# Side-chain replacements in a minibinder against a MerR-type protein

The target is an HTH merR-type domain-containing protein from Rhodobacterales.

Target sequence: MNPIIDSTLNGIFSASEVSNLTGARPESVQNWIKRKLIVGHRKIEGGGSQGKHRRFTFFNVMEIAVAQTLMDMHMGAKEAFAAAAQFAHFTGGGEVFGLPEREAALPFHHRHGDTIFGVAADRTFEELWDAGSNYDTYGKLRRHLGSEHFLTVNASEVFNTVCARMQYHPFEVLDAAYPKDAKL

Starting minibinder: MEEIDEIERFAILRFLQQQLNEVESLDDDPVEKFLKSVQKRLVKKAKRLGLNSLAKKIDKKFEKVFNKNGSPTPDDAKKLIKEIIEIVEKA

Backbone model:
């Protein structure tokens, strides 16, 4: 198994580590657990004693990081976590959409540009953007979200920040996660 | 424990509704490719959540559609996704 993947995608994190990696306040993380807003919350709650440490996955780290970004734009917590779960816990992209494959919790490989996570009231979609390319990012997001009103999150930047805080270079993580793209 | 909790159910249902919306915009081509992609993504997620019985049920429903004579139509896809939604709602 790749050591980078073991330390990142397969990592297990404490509540304190989650707070540090995502920038979320510890009190907020505790509140969201109590409100049952995080996917897999039963397993996160652990044994319930003060001596037990909560066990968050990397998917949870990215879920919280994306949800925090949405809440910073004044989205309610319930809706922010519902949207973030689609990025963090489901794969995306694919040939049907003219996109590469996207692994859960990860942006597309950086060779393709930035991953833009679009959020409408009841839909999400991930598209590519690159300042030097002629991607139809807005048009595709509008079509797939079915709405002329939506928020966007640069999921690549969120991921880059989390990786930097983990002391890993995001491109090395993406190369390990997407070996096909790394070889091209 | 293979119990689905409410936030997991909601996340899966939201994913499925989005796939149903996408079927309604598909042209004649890639319906089977689209469904195989949905199958892979949904089964992978259910297994990651420890919902192996649900994953097996879902897998069987997809395989039944793929084993029919001829390629699935957009109507076949809509019907399949709606059936999967009902399964997840009752899980």
């Amino acid at each position: 198994m790749n050591p980078i993947i073991d330390s990142t995608l397969n990592g297990i994190f404490s509540a304190s580590e989650v707070s540090n990696l995502t920038g979320a306040r510890p009190e907020s993380v505790q509140n969201w657990i109590k409100r049952k807003l995080i996917v897999g919350h039963r397993k996160i709650e652990g044994g319930g004693s003060q001596g037990k440490h909560r066990r968050f996955t990397f998917f949870n780290v990215m879920e919280i990081a994306v949800a925090q970004t949405l809440m910073d734009m004044h989205m309610g917590a319930k809706e922010a976590f519902a949207a973030a779960a689609q990025f963090a816990h489901f794969t995306g992209g694919g040939e049907v959409f003219g996109l590469p494959e996207r692994e859960a919790a990860l942006p597309f490989h950086h060779r393709h540009g930035d991953t833009i996570f679009g959020v409408a009231a009841d839909r999400t979609f991930e598209e590519l953007w690159d300042a030097g390319s002629n991607y139809d990012t807005y048009g595709k997001l509008r079509r797939h979200l079915g709405s002329e009103h939506f928020l966007t999150v640069n999921a690549s930047e969120v991921f880059n920040t989390v990786c930097a805080r983990m002391q890993y270079h995001p491109f090395e993580v993406l190369d390990a996660a997407y070996p096909k793209d790394a070889k091209l | 424990m293979e119990e689905i909790d409410e936030i997991e159910r909601f996340a899966i249902l939201r994913f499925l509704q989005q796939q149903l919306n996408e079927v309604e915009s598909l042209d004649d081509d890639p319906v089977e490719k689209f469904l195989k992609s949905v199958q892979k993504r949904l089964v992978k997620k259910a297994k990651r959540l420890g919902l192996n019985s649900l994953a097996k049920k879902i897998d069987k429903k997809f395989e039944k559609v793929f084993n029919k004579n001829g390629s699935p139509t957009p109507d076949d896809a809509k019907k399949l996704i709606k059936e999967i939604i009902e399964i997840v709602e009752k899980a």

All structures and effects on binding described here are computational predictions, not measurements.

## Step 1: R41A

Arg41, in the binder's second helix, lies against target Thr91 and hydrogen-bonds to its side chain and backbone. Replacement with alanine is predicted to boost binding, and the variant becomes the incumbent.

Ala41 only grazes target Phe90 and Thr91, but in the binder's first helix Ile12 now meets Phe90 and the backbone of Phe15 bonds to target Gln86. Removing the long arginine may let that helix settle more closely.

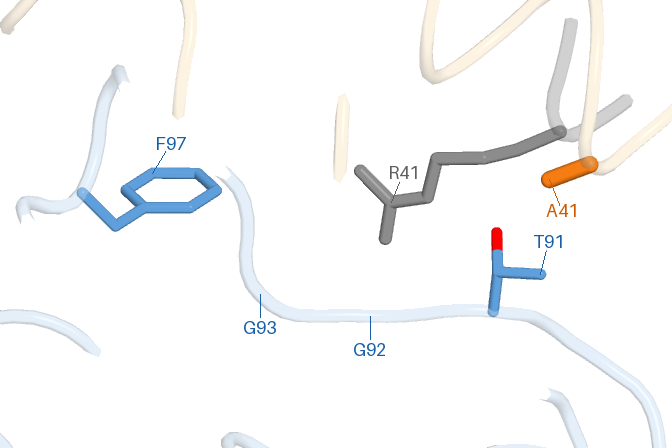
R41A near target Thr91 and Phe97, with the old side chain gray, the new one orange and target residues blue. Dashes in these pictures mark polar contacts in a single prediction; the text goes by what most predictions agree on, which may be fewer bonds.

## Step 2: F15L, F34A and L51F

Binder Phe15 rests on target Phe90 while bonding to Gln86, Phe34 covers target Val96 and Phe97, and the loop residue Leu51 brushes target Arg42. The triple replacement is strongly disfavored by the calculation.

No reliable bound arrangement emerges. Lost aromatic packing on both helices is a plausible cause, although the individual effects cannot be separated.

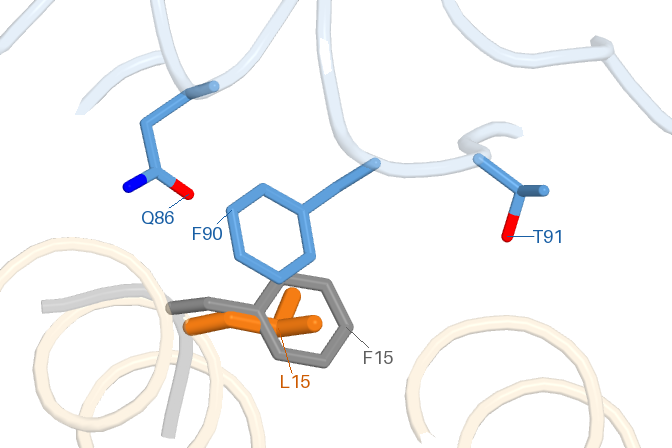
F15L beside target Gln86, Phe90 and Thr91.

## Step 3: F15I

Here only binder Phe15, the partner of target Phe90 and Gln86, is replaced. The isoleucine variant is predicted to bind far more weakly than the incumbent.

It cannot be placed on the target with confidence, so hydrophobicity alone appears insufficient here. A flat ring probably fits against Phe90 in a way that a branched aliphatic chain cannot.

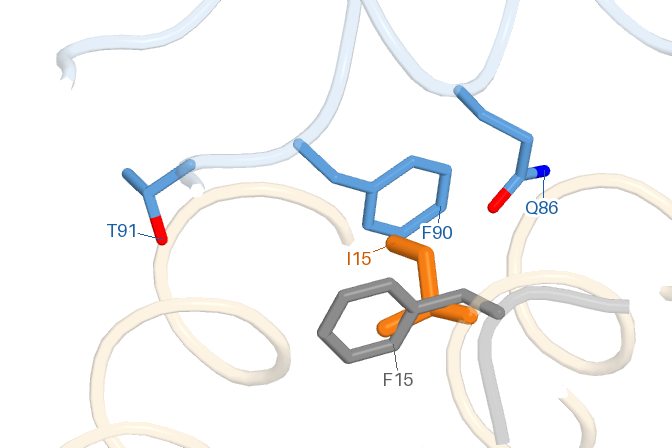
F15I, superimposed on the earlier design's pose, with target Gln86, Phe90 and Thr91.

## Step 4: F15I and R48Y

The same replacement opposite target Phe90 is combined with tyrosine at binder Arg48, which leans on target Phe59 from the second helix. Predicted binding is greatly reduced.

The binding mode is again uncertain. F15I suffices for such a loss, so the step shows only that Tyr48 does not compensate.

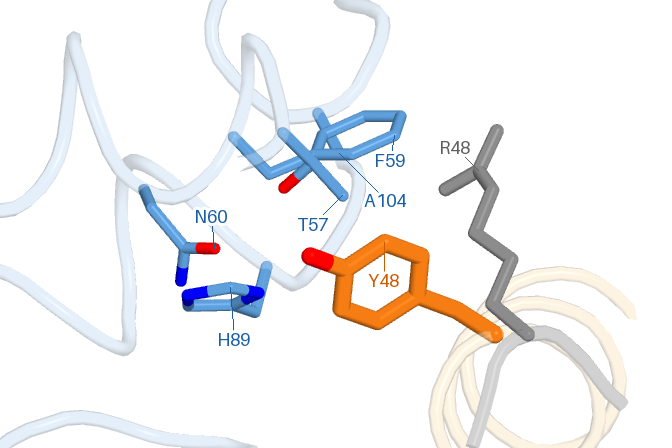
R48Y, overlaid on the earlier design's pose, near target Phe59 and His89.

## Step 5: D5F

Asp5, in the binder's N-terminal loop, sits against target His41 and Arg42, with a hydrogen bond to the former and a salt bridge to the latter. Phenylalanine here is predicted to diminish binding sharply.

Phe5 still touches both residues but makes neither polar interaction. New hydrogen bonds from binder Glu8 and Arg14 to the target backbone, at Gly40 and Ala120 respectively, do not offset the loss. This basic patch seems to prefer a small, charged acceptor to nonpolar bulk.

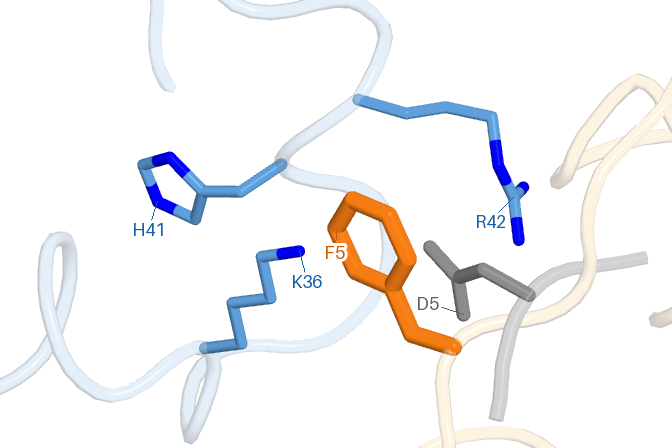
D5F with target Lys36, His41 and Arg42.

## Step 6: R14Y, F15L and F34Y

Binder Arg14 lies along target Ala82, Gln86 and Asp122. It changes together with Phe15, which faces target Phe90, and Phe34, which faces target Val96 and Phe97. The variant is expected to be a much weaker binder.

Its contacts cannot be assigned reliably. The missing Phe15 ring is the likeliest cause, given step 3, but either tyrosine could contribute.

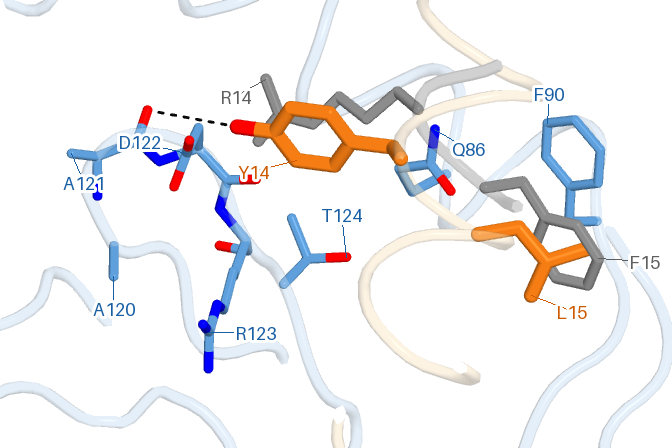
R14Y and F15L among target Gln86, Phe90 and Asp122.

## Step 7: Q18D and F34N

Gln18, in the binder's first helix, contacts target Gln86 and Arg123 and hydrogen-bonds to the backbone and side chain of Thr124. Binder Phe34 covers target Val96 and Phe97. The calculation heavily disfavors this pair of replacements.

Asp18 loses the Thr124 bonds, Asn34 scarcely reaches Val96, and binder Glu22 no longer packs against target His144. Aspartate has no side-chain hydrogen-bond donor and may be repelled by target Asp122, while asparagine is a poor cover for a hydrophobic patch. Either could account for the result.

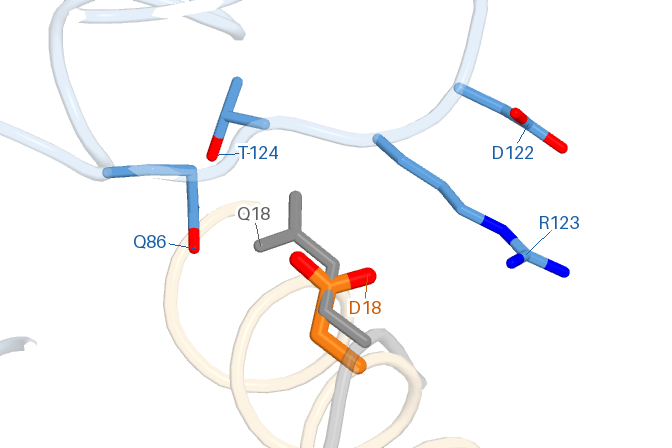
Q18D beside target Gln86, Asp122, Arg123 and Thr124.

## Step 8: E22Q and L26M

Binder Glu22 lies against target Phe97 and His144 and hydrogen-bonds to the histidine, while Leu26, in the following loop, skims target Val96. With both replaced, predicted binding is markedly reduced.

Gln22 keeps the Phe97 contact and the hydrogen bond but loses the packing against His144, and Met26 remains peripheral. Binder Arg14 also leaves target Asp122. The charge at position 22 may matter, but these modest shifts do not explain so large an effect.

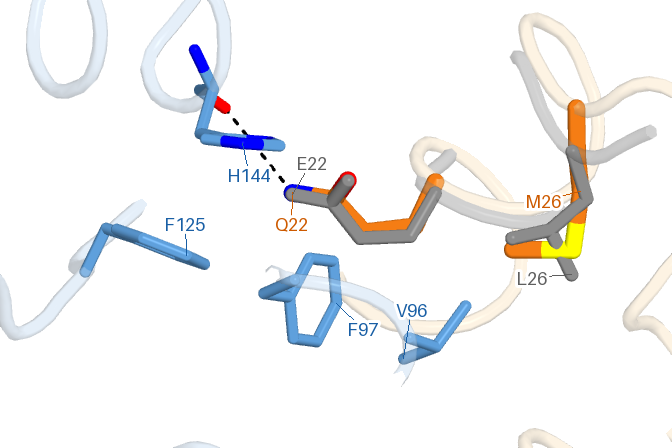
E22Q and L26M with target Val96, Phe97 and His144.

## Step 9: E8F and A11G

In the binder's first helix, Glu8 forms a salt bridge with target Arg42, and Ala11 touches target Phe90 while its backbone bonds to Gln86. The double variant is predicted to bind much more weakly.

No dependable complex is obtained. Glycine may loosen the helix as well as removing a packed methyl group, and phenylalanine forfeits the charge pair, but neither effect is isolated.

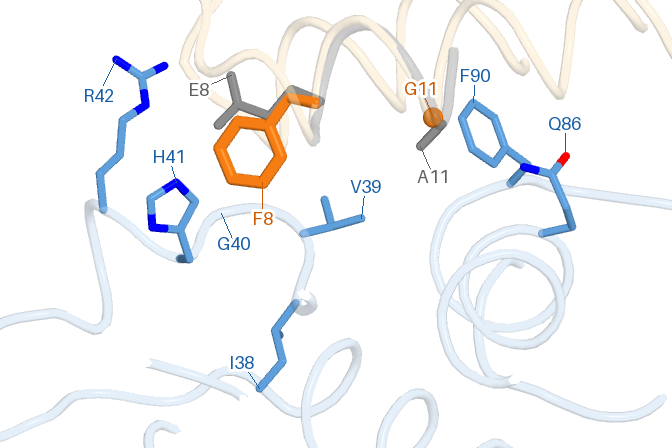
A11G and E8F, laid over the earlier design's pose, near target Arg42, Gln86 and Phe90.

## Step 10: A11L and Q18N

This step enlarges binder Ala11, next to target Gln86 and Phe90, and shortens Gln18, the hydrogen-bond partner of target Thr124. The combination is predicted to diminish binding severely.

The binder's placement is unresolved. Leucine may be too large where the helix approaches the target closely, although this step alone cannot exclude an effect of Asn18.

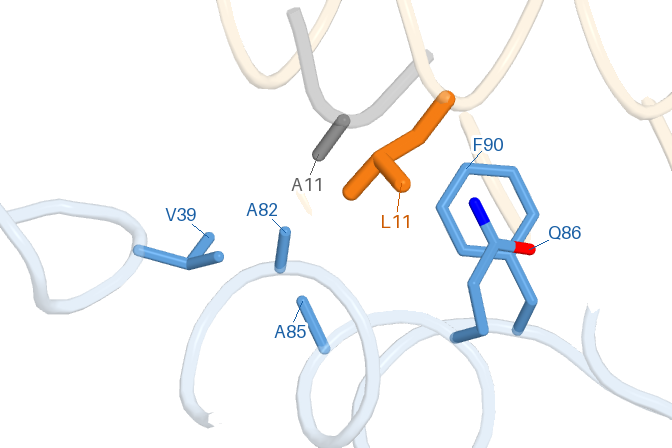
A11L among target Val39, Ala85, Gln86 and Phe90.

## Step 11: I7A and Q18N

The shorter amide opposite target Thr124 is now paired with alanine at binder Ile7, which contacts target Val39. Predicted binding is improved, and both replacements join R41A in the incumbent.

Ala7 nestles against target Leu37 and Ile38, and Asn18 retains the bonds to Thr124. Binder Asp5 exchanges its bond to the side chain of target His41 for bonds to the backbone of Gly40 and His41. The smaller residue 7 may let the N-terminal segment approach more closely, though the gain belongs to the pair. That Asn18 is tolerated also points to Leu11 as the problem in step 10.

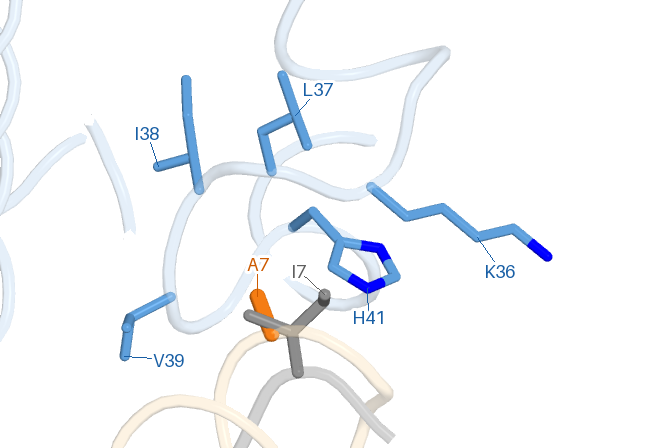
I7A beside target Leu37, Ile38 and Val39.

## Step 12: E22F and K44A

In the new incumbent, Glu22 touches target Phe97, Phe125 and His144 and bonds to the histidine, while Lys44 forms a salt bridge with target Glu103. The variant is expected to be a weaker binder and is not retained.

Phe22 keeps the same neighbors without the hydrogen bond, and Ala44 makes no lasting contact. Either lost polar interaction could be responsible; as in step 8, the decline coincides with removal of the carboxylate at position 22.

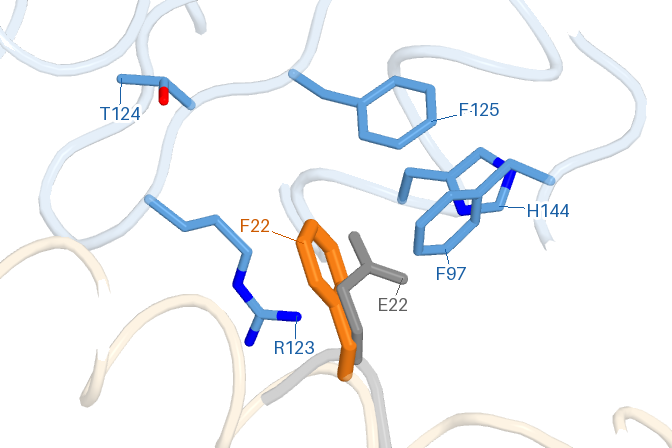
E22F with target Phe97, Phe125 and His144.

## Step 13: E3F and F10E

Glu3, in the binder's N-terminal loop, pairs with the charge of target Arg42, and binder Phe10 rests on target Ala82. Predicted binding is essentially unchanged by the replacements, and the incumbent stands.

Phe3 packs against Arg42, Glu10 has no persistent partner, and binder Glu6 stops packing against target Lys36. Both positions may be permissive, or a gain at one may mask a loss at the other.

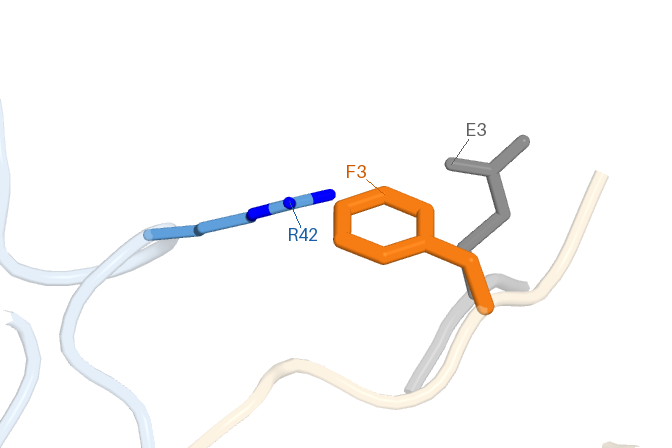
E3F next to target Arg42.

## Step 14: M1S, S25L and K45V

Binder Met1 has no stable target contact, Ser25 in the first helix just reaches target His144, and Lys45 in the second lies on target His89 and Phe90, bonding to the histidine. The variant is favored by the calculation, and all three replacements enter the incumbent.

Leu25 packs against target Arg143 and His144, and its backbone bonds to Arg143. Val45 keeps the packing of the lysine without its hydrogen bond, while Ser1 only brushes target Lys43. Binder Arg48 gains a bond to the backbone of His89, and Asn18 loses its bond to the side chain of target Thr124. Added nonpolar contact at position 25 and a compact residue at 45 are plausible contributors, but neither is tested alone.

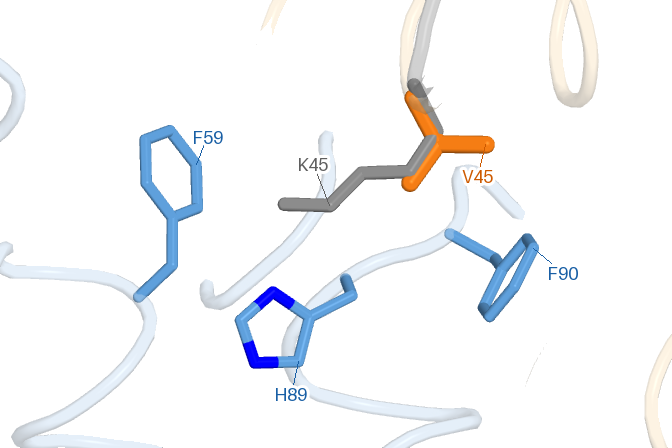
K45V with target Phe59, His89 and Phe90.

## Step 15: E6S, I12M and L25V

Binder Glu6 forms a salt bridge with target Lys36 and bonds through its backbone to His41. Binder Ile12 touches target Phe90, and Leu25 spans target Arg143 and His144. The variant is predicted to bind about as tightly as the incumbent, which is kept.

Ser6 bonds to His41 but gives up Lys36, Met12 stays on Phe90, and Val25 holds Arg143 without reaching His144. Binder Asp27 gains a salt bridge to Arg143, while Pro30 leaves target Val96. These gains and losses may roughly cancel.

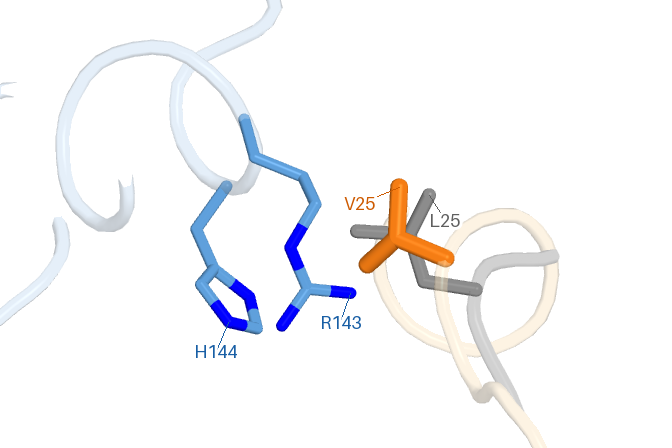
L25V beside target Arg143 and His144.

## What the target asks of a binder

The best design is that of step 14, which carries M1S, I7A, Q18N, S25L, R41A and K45V. Its interface is modelled with confidence, and it is predicted to bind far more tightly than the starting minibinder.

Final sequence: SEEIDEAERFAILRFLQNQLNEVELLDDDPVEKFLKSVQKALVKVAKRLGLNSLAKKIDKKFEKVFNKNGSPTPDDAKKLIKEIIEIVEKA

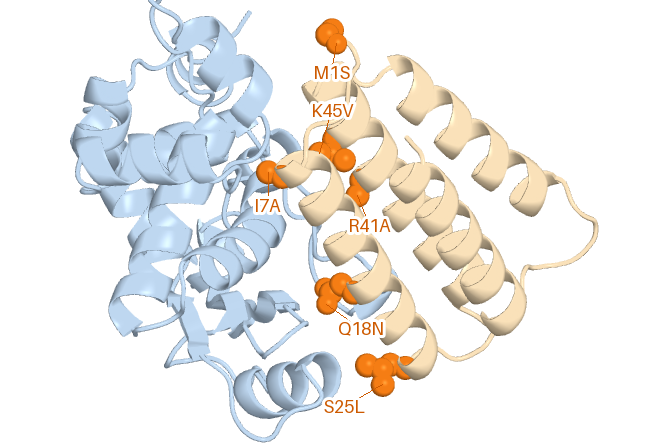
The final complex, with the target pale blue, the binder pale orange and side chains that differ from the start as orange spheres.

The predictions favor a first helix held close to target Gln86 and Phe90, with phenylalanine at binder position 15, probably alanine at 11, and a hydrophobic residue at 12. Polar anchors flank this center: Asp5 against target Gly40 to Arg42, a neutral amide at 18 for the backbone of target Thr124, and apparently glutamate at 22 for target His144.

Alanine is preferred to arginine at binder position 41. Combined replacements also suggest a small residue at 7, an aliphatic one at 25 beside target Arg143, valine at 45 against target His89 and Phe90, and retention of Phe34 over target Val96 and Phe97 and of Lys44 opposite target Glu103. Binder positions 3, 6 and 10 appear more tolerant.

The calculations argue most directly against exchanging the Phe15 ring for a branched aliphatic chain or placing a bulky nonpolar group at position 5. With less certainty, they disfavor glycine or leucine at 11, an acid at 18, and loss of the charge at 22.